Recognition of an HTH-like domain by an antibody Fv

An arginine on one of the target's helices is the landmark of this site: the starting antibody reaches it from two heavy-chain loops, amid a patch of aliphatic side chains bordered by glutamates. The target is an HTH-like domain-containing protein from Actinomycetes. All structures and outcomes described here come from computation, with none measured by experiment.

Target sequence: MSRFQFVADHLHAFEVKWLCALVEVARSSFYAWLAGADGRAAREAADQVLAERIRVVHDEDNTYGAPRITAELNDGVPDGERVNHKRVARVMRSHGIAGYRRRRRENHGG

Starting Fv sequence: VH: QVQLVESGGGLVQPGRSLRLSCAASGFSFRLYEMHWVRQVPGKGLEWVSGIGLVGKSTVYADFVKGRFTIARDNAKNSLFLQMNSLRAEDTALYYCAKALVLSPSTDETFDVWGQGTTVTVSS VL: AIQMTQSPSSLSASVGDRVTITCRTSQTIYSVLNWYQQKPGKAPKLLIYDASTLYSGVPSRFSGSGYGTDFTLTISSLQPEDFATYFCQQTFDDDVAFGQGTKVEIK

Numbering is sequential along each chain. Antibody residues are marked heavy or light, and unmarked residues are the target's. Each variant is built on and compared with the template, the best design so far.

1. Heavy E33Y and S57T alter two CDRs. Heavy Glu33 forms a salt bridge with Lys17 but lies close to Glu15, to which heavy Ser57 hydrogen-bonds. With both mutations, predicted binding goes up, and the variant becomes the template. Heavy Tyr33 hydrogen-bonds to Glu52, while heavy Thr57 has no steady contact. Relief of repulsion from Glu15 may outweigh the lost salt bridge, although neither mutation is tested alone.

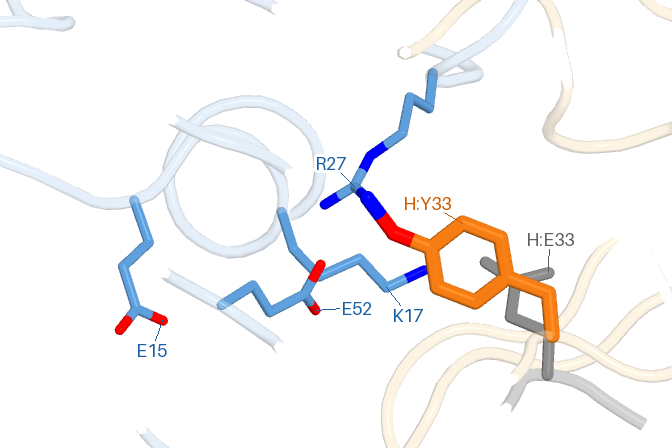
Heavy E33Y with Glu15, Lys17, Arg27 and Glu52; close-ups show the old side chain in gray, the new in orange and target residues in blue. Each close-up shows one of several predicted models, with close polar atoms joined by dashes; the discussion ignores those that don't recur across predictions.

2. Light Y55R replaces a CDR-L2 tyrosine that rests against Glu81. It renders the binder less potent in the prediction. The arginine forms a salt bridge with Glu81, but heavy Asp111 now lies near that same acid, and hydrogen bonds from light Tyr49 to Glu81 and heavy Tyr32 to the Leu73 backbone disappear. An exposed ion pair may not repay this rearrangement.

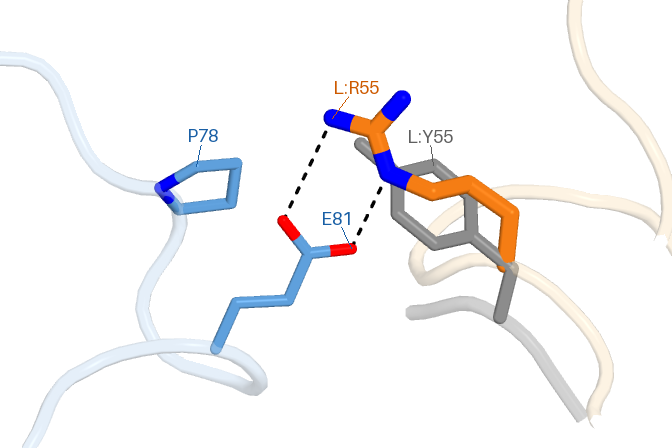
Light Y55R beside Pro78 and Glu81.

3. Heavy L31F changes a CDR-H1 leucine that nestles among Val56, Val57, Glu72 and Leu73, with its backbone hydrogen-bonded to Arg53. The modelled interaction loses much of its strength against the template. No reliable binding mode emerges, perhaps because the rigid ring is too large for this niche.

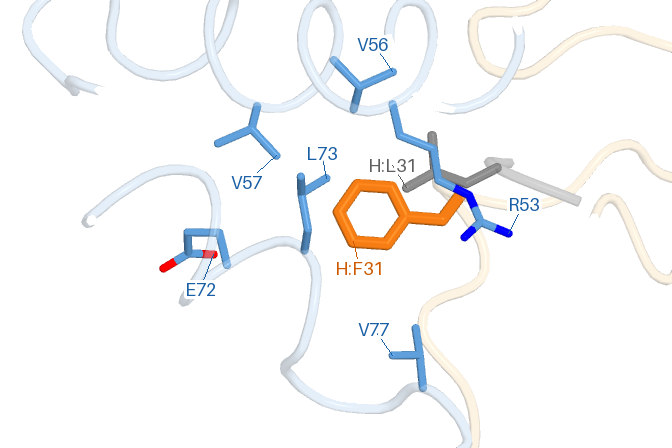
Heavy L31F among Arg53, Val56, Val57, Glu72, Leu73 and Val77.

4. Heavy L31A is combined with heavy S103R and light D93Q. Heavy Leu31 occupies its niche, heavy Ser103 touches Ala46, and light Asp93 grazes Ser28. The combination hurts predicted binding. Heavy Ala31 keeps the backbone bond to Arg53 but gives up the leucine's packing; heavy Arg103 still meets Ala46, and light Gln93 brushes Ser29. The emptied niche is a plausible, though not isolated, cause.

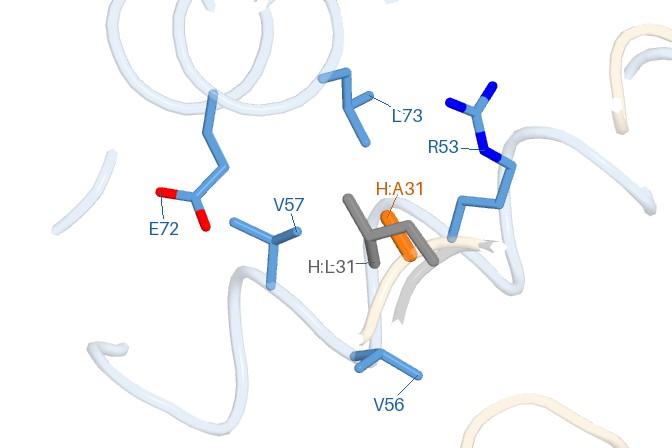
Heavy L31A with Arg53, Val56, Val57, Glu72 and Leu73.

5. Heavy L53F substitutes a CDR-H2 leucine lying against Glu52, Arg53 and Val56. According to the structural model, it decreases binding. Phenylalanine touches the same residues, so the contacts do not explain the loss.

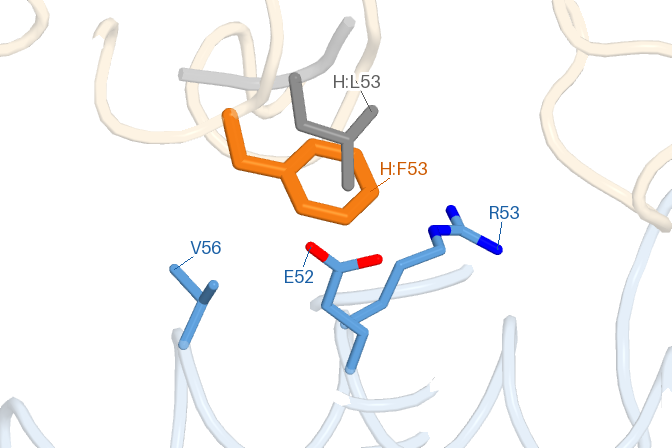
Heavy L53F beside Glu52, Arg53 and Val56.

6. Light Y30T and Y55L remove tyrosines that contact Ala35 and Glu81, respectively. For this variant, predicted binding deteriorates sharply. The smaller residues keep those partners, but the light Tyr49 and heavy Tyr32 hydrogen bonds vanish again, and light Ser56 leaves Pro78. Reduced surface coverage at either position could contribute.

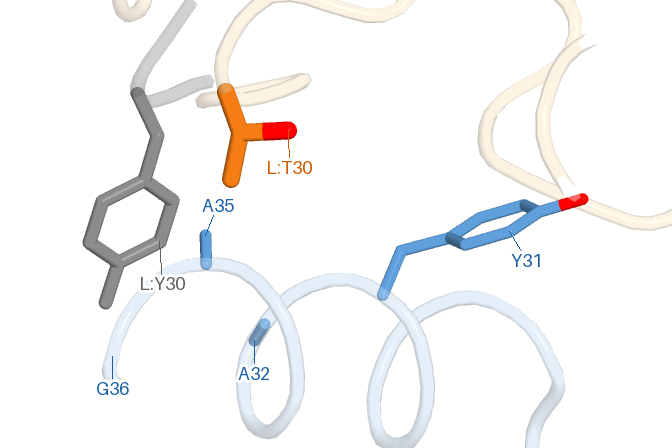
Light Y30T near Tyr31, Ala32, Ala35 and Gly36.

7. Heavy L31H and K56F pair a mutation in the Val56–Leu73 niche with one at a lysine lacking steady target contact. With these in place, computed binding goes down steeply. The model cannot place the antibody with confidence. A polar ring probably suits the niche poorly, though heavy Phe56 may share the blame.

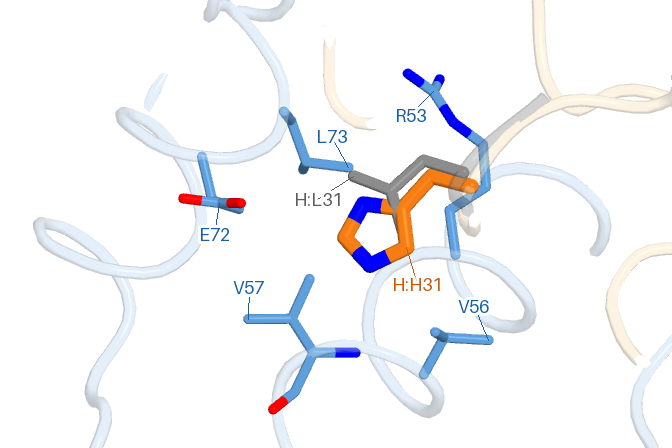
Heavy L31H, overlaid on the template's pose, with Arg53, Val56, Val57, Glu72 and Leu73.

8. Heavy L102S shortens a CDR-H3 leucine that leans on Glu81. It is predicted to render the binder less potent. The serine leaves Glu81 and only skims Ala46. Light Ser56 gains contact with Gly80 and Glu81, but apparently cannot replace the leucine's nonpolar cover.

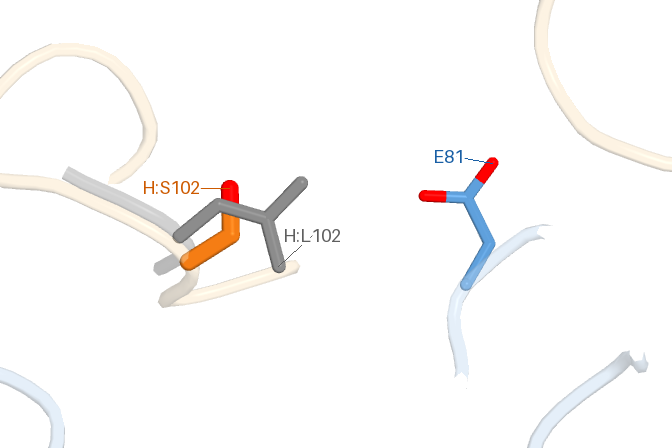
Heavy L102S and Glu81.

9. Heavy L31Y puts a phenol in place of the leucine that contacts Val56, Val57, Glu72 and Leu73. The predicted interaction is far weaker than the template's. As with phenylalanine, no dependable pose results, suggesting that the niche excludes aromatic rings.

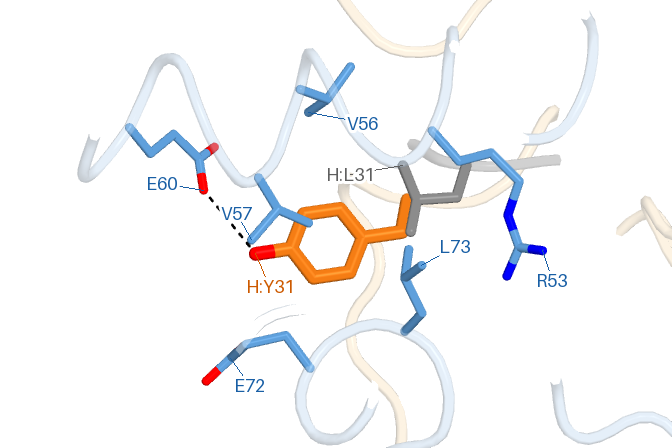
Heavy L31Y among Arg53, Val56, Val57, Glu60, Glu72 and Leu73.

10. Heavy T57Y and P104L replace a threonine without steady contact and a CDR-H3 proline seated on Ala45 and Val49. Together they hurt modelled binding badly. Yet heavy Tyr57 reaches Lys17 and Trp18, and heavy Leu104 adds Val16 and Tyr31 to the proline's partners. These gains do not explain the result; losing proline's restraint on the loop might.

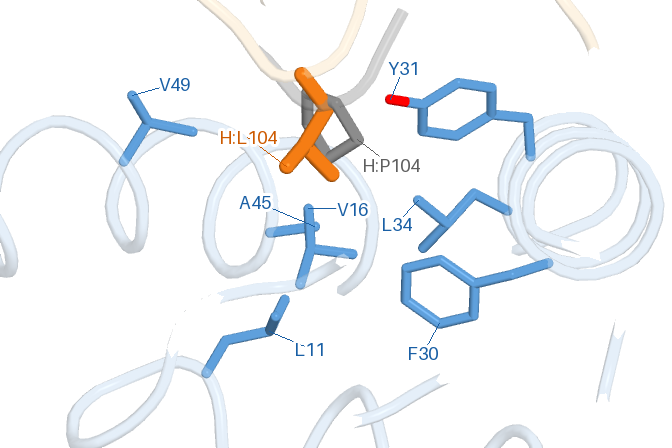
Heavy P104L with Leu11, Val16, Phe30, Tyr31, Leu34, Ala45 and Val49.

11. Heavy G26N accompanies heavy P104L. The glycine lightly touches Asp75 and Gly76, and the proline sits on Ala45 and Val49. In the structural model, the pair greatly decreases binding. Heavy Asn26 remains peripheral, while heavy Leu104 contacts Leu11, Val16, Phe30, Tyr31 and Val49. Two similar results cast suspicion on the shared P104L, without isolating it.

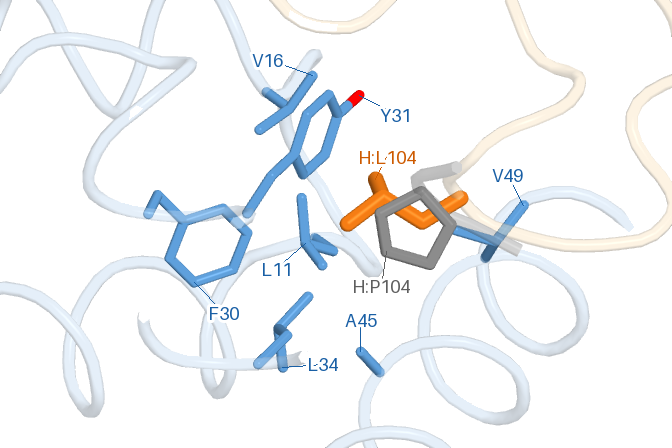
Heavy P104L in this variant, with Leu11, Val16, Phe30, Tyr31, Leu34, Ala45 and Val49.

12. Light Y55Q exchanges the ring against Glu81 for an amide. Binding probably deteriorates, and by a wide computed margin. Glutamine hydrogen-bonds to Glu81, but heavy Asp111 approaches that acid, and heavy Val2, Leu31 and Tyr32 lose contacts with Gly76, Glu72 and Leu73, respectively. The tyrosine may help seat the neighboring heavy chain.

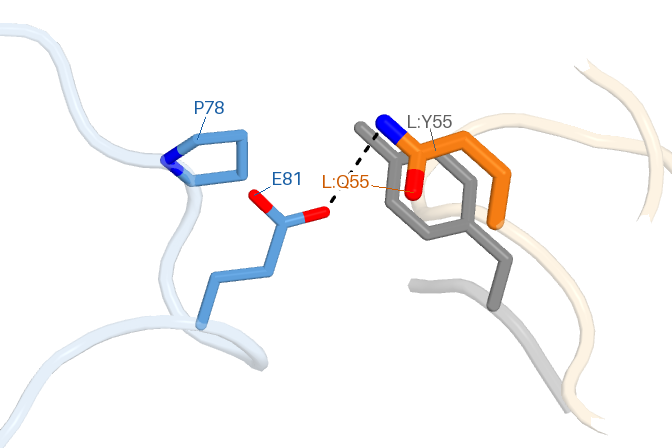
Light Y55Q beside Pro78 and Glu81.

13. Light V32Y enlarges a CDR-L1 valine with no steady target contact. With this mutation, predicted binding goes up, and the variant becomes the template. The new ring lies against Tyr31 and hydrogen-bonds to its backbone, while heavy Pro104 gains contact with Leu34. Tyrosine seems to span a gap that valine leaves open.

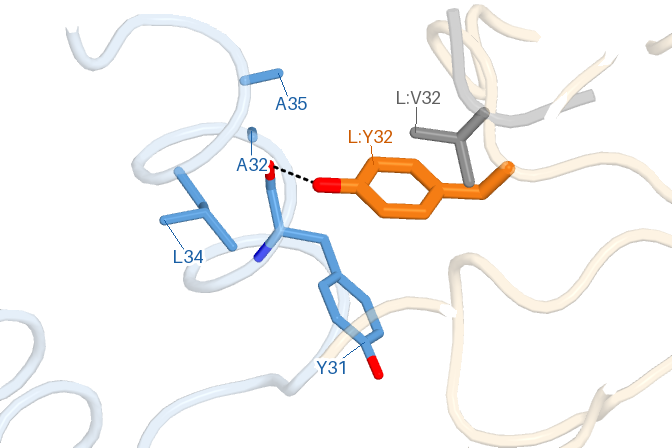
Light V32Y with Tyr31, Ala32, Leu34 and Ala35.

14. Light Y49F and F92L alter a framework tyrosine hydrogen-bonded to Glu81 and a CDR-L3 ring covering Ser28, Tyr31 and Ala32. They leave the binder about equally potent in the prediction, and the template stays. Light Phe49 hardly reaches Glu81, light Leu92 retains only Ser28, and heavy Tyr32 loses its bond to Leu73. These contacts appear dispensable here, so the loss of these hydrogen bonds may not by itself explain the earlier results at light position 55.

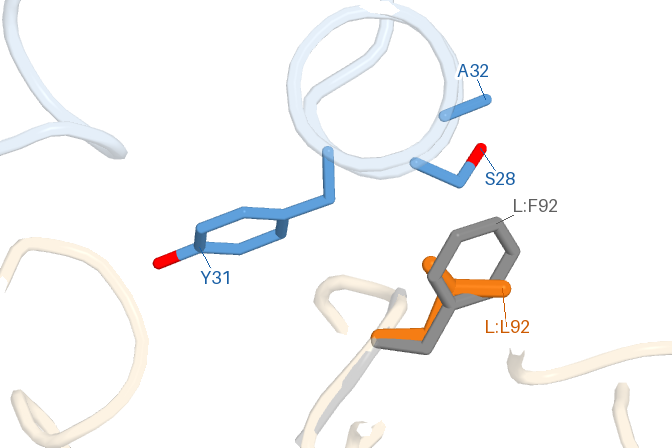
Light F92L beside Ser28, Tyr31 and Ala32.

15. Heavy R30L is combined with light Y32A and Y49N. Heavy Arg30 forms salt bridges with Glu60 and Glu72, light Tyr32 engages Tyr31, and light Tyr49 bonds to Glu81. The modelled interaction loses a great deal of strength, and the pose becomes uncertain. Stripping polar and aromatic contacts from separate patches is the likely cause, but their shares cannot be separated.

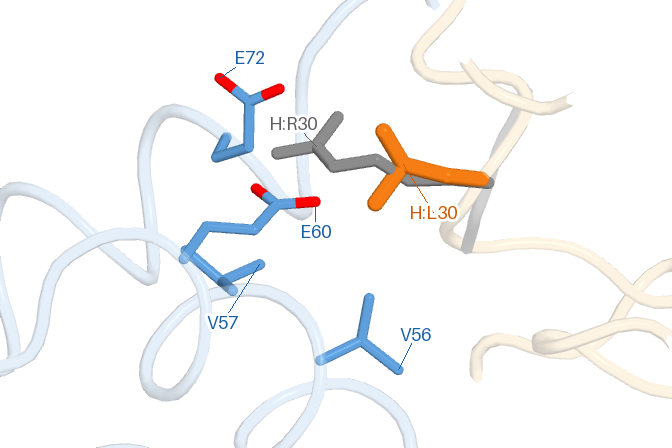
Heavy R30L, overlaid on the template's pose, with Val56, Val57, Glu60 and Glu72.

16. Heavy V59Y and E108Y come with light Y55R. Heavy Val59 touches Lys17, heavy Glu108 forms salt bridges with Lys17 and Arg27, and light Tyr55 rests on Glu81. The combination helps predicted binding and becomes the template. Heavy Tyr59 hydrogen-bonds to Glu15 and covers Lys17 and Trp18, heavy Tyr108 lies against Arg27, and light Arg55 pairs with Glu81. Since light Y55R alone was unfavorable in an earlier template, the new tyrosines may supply the gain, perhaps by burying the long basic side chains.

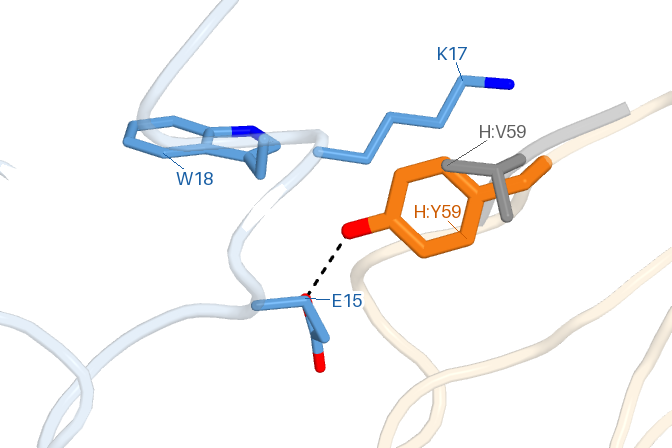
Heavy V59Y with Glu15, Lys17 and Trp18.

17. Heavy P104R replaces the proline that now contacts Leu11, Leu34, Ala45 and Val49 and makes a backbone hydrogen bond to Tyr31. The structural model indicates a large decrease in binding. The arginine touches Tyr31 and Val49 but brings its charge near Arg27, and heavy CDR-H1 loses contacts too. Repulsion may compound the loss of proline's compact, rigid shape.

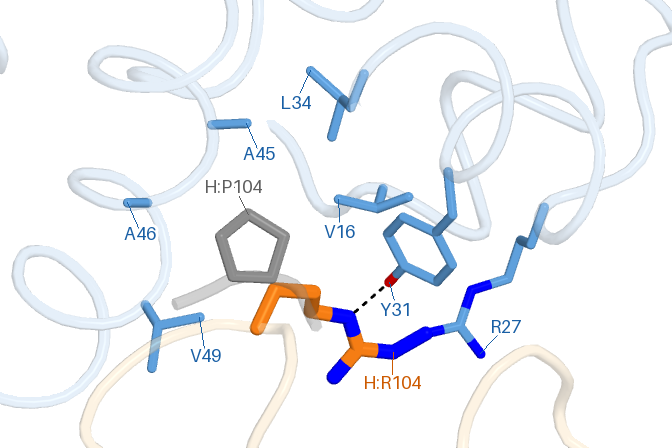
Heavy P104R with Val16, Arg27, Tyr31, Leu34, Ala45, Ala46 and Val49.

The best design is variant 16, carrying heavy E33Y, S57T, V59Y and E108Y with light V32Y and Y55R. Its interface is confidently modelled, and its predicted binding is far better than that of the starting Fv.

Final Fv sequence: VH: QVQLVESGGGLVQPGRSLRLSCAASGFSFRLYYMHWVRQVPGKGLEWVSGIGLVGKTTYYADFVKGRFTIARDNAKNSLFLQMNSLRAEDTALYYCAKALVLSPSTDYTFDVWGQGTTVTVSS VL: AIQMTQSPSSLSASVGDRVTITCRTSQTIYSYLNWYQQKPGKAPKLLIYDASTLRSGVPSRFSGSGYGTDFTLTISSLQPEDFATYFCQQTFDDDVAFGQGTKVEIK

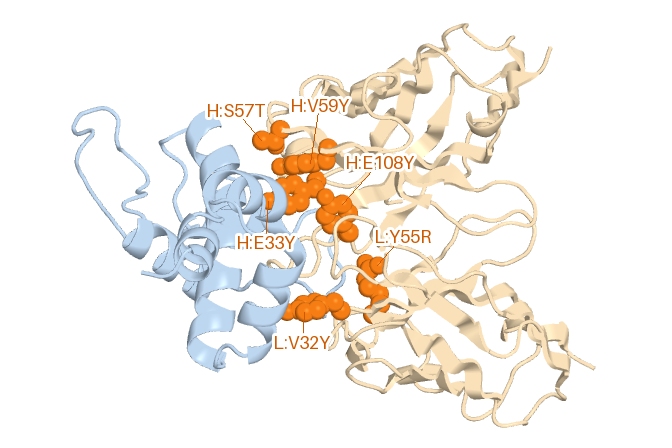
The final complex, with the target in pale blue, the antibody in pale orange and side chains that differ from the start as orange spheres.

For this target, the predictions favor a close-fitting nonpolar core: leucine at heavy 31 in the Val56–Leu73 niche, leucine at heavy 53 beside Arg53, leucine at heavy 102 against Glu81, and proline at heavy 104 over Ala45 and Val49. Around that core they favor tyrosine, most clearly at light 32 against Tyr31 and, in combinations, at heavy 33, 59 and 108 along the charged face bearing Glu15, Lys17, Arg27 and Glu52. Heavy Arg30 complements Glu60 and Glu72 and seems worth keeping. Light 55 is best left as tyrosine, with arginine succeeding only alongside other mutations, whereas light 49 and 92 tolerate conservative changes.

The predictions disfavor rings at heavy 31, phenylalanine at heavy 53, serine at heavy 102, glutamine at light 55, and leucine or arginine at heavy 104. An added contact or salt bridge does not by itself signal better predicted binding.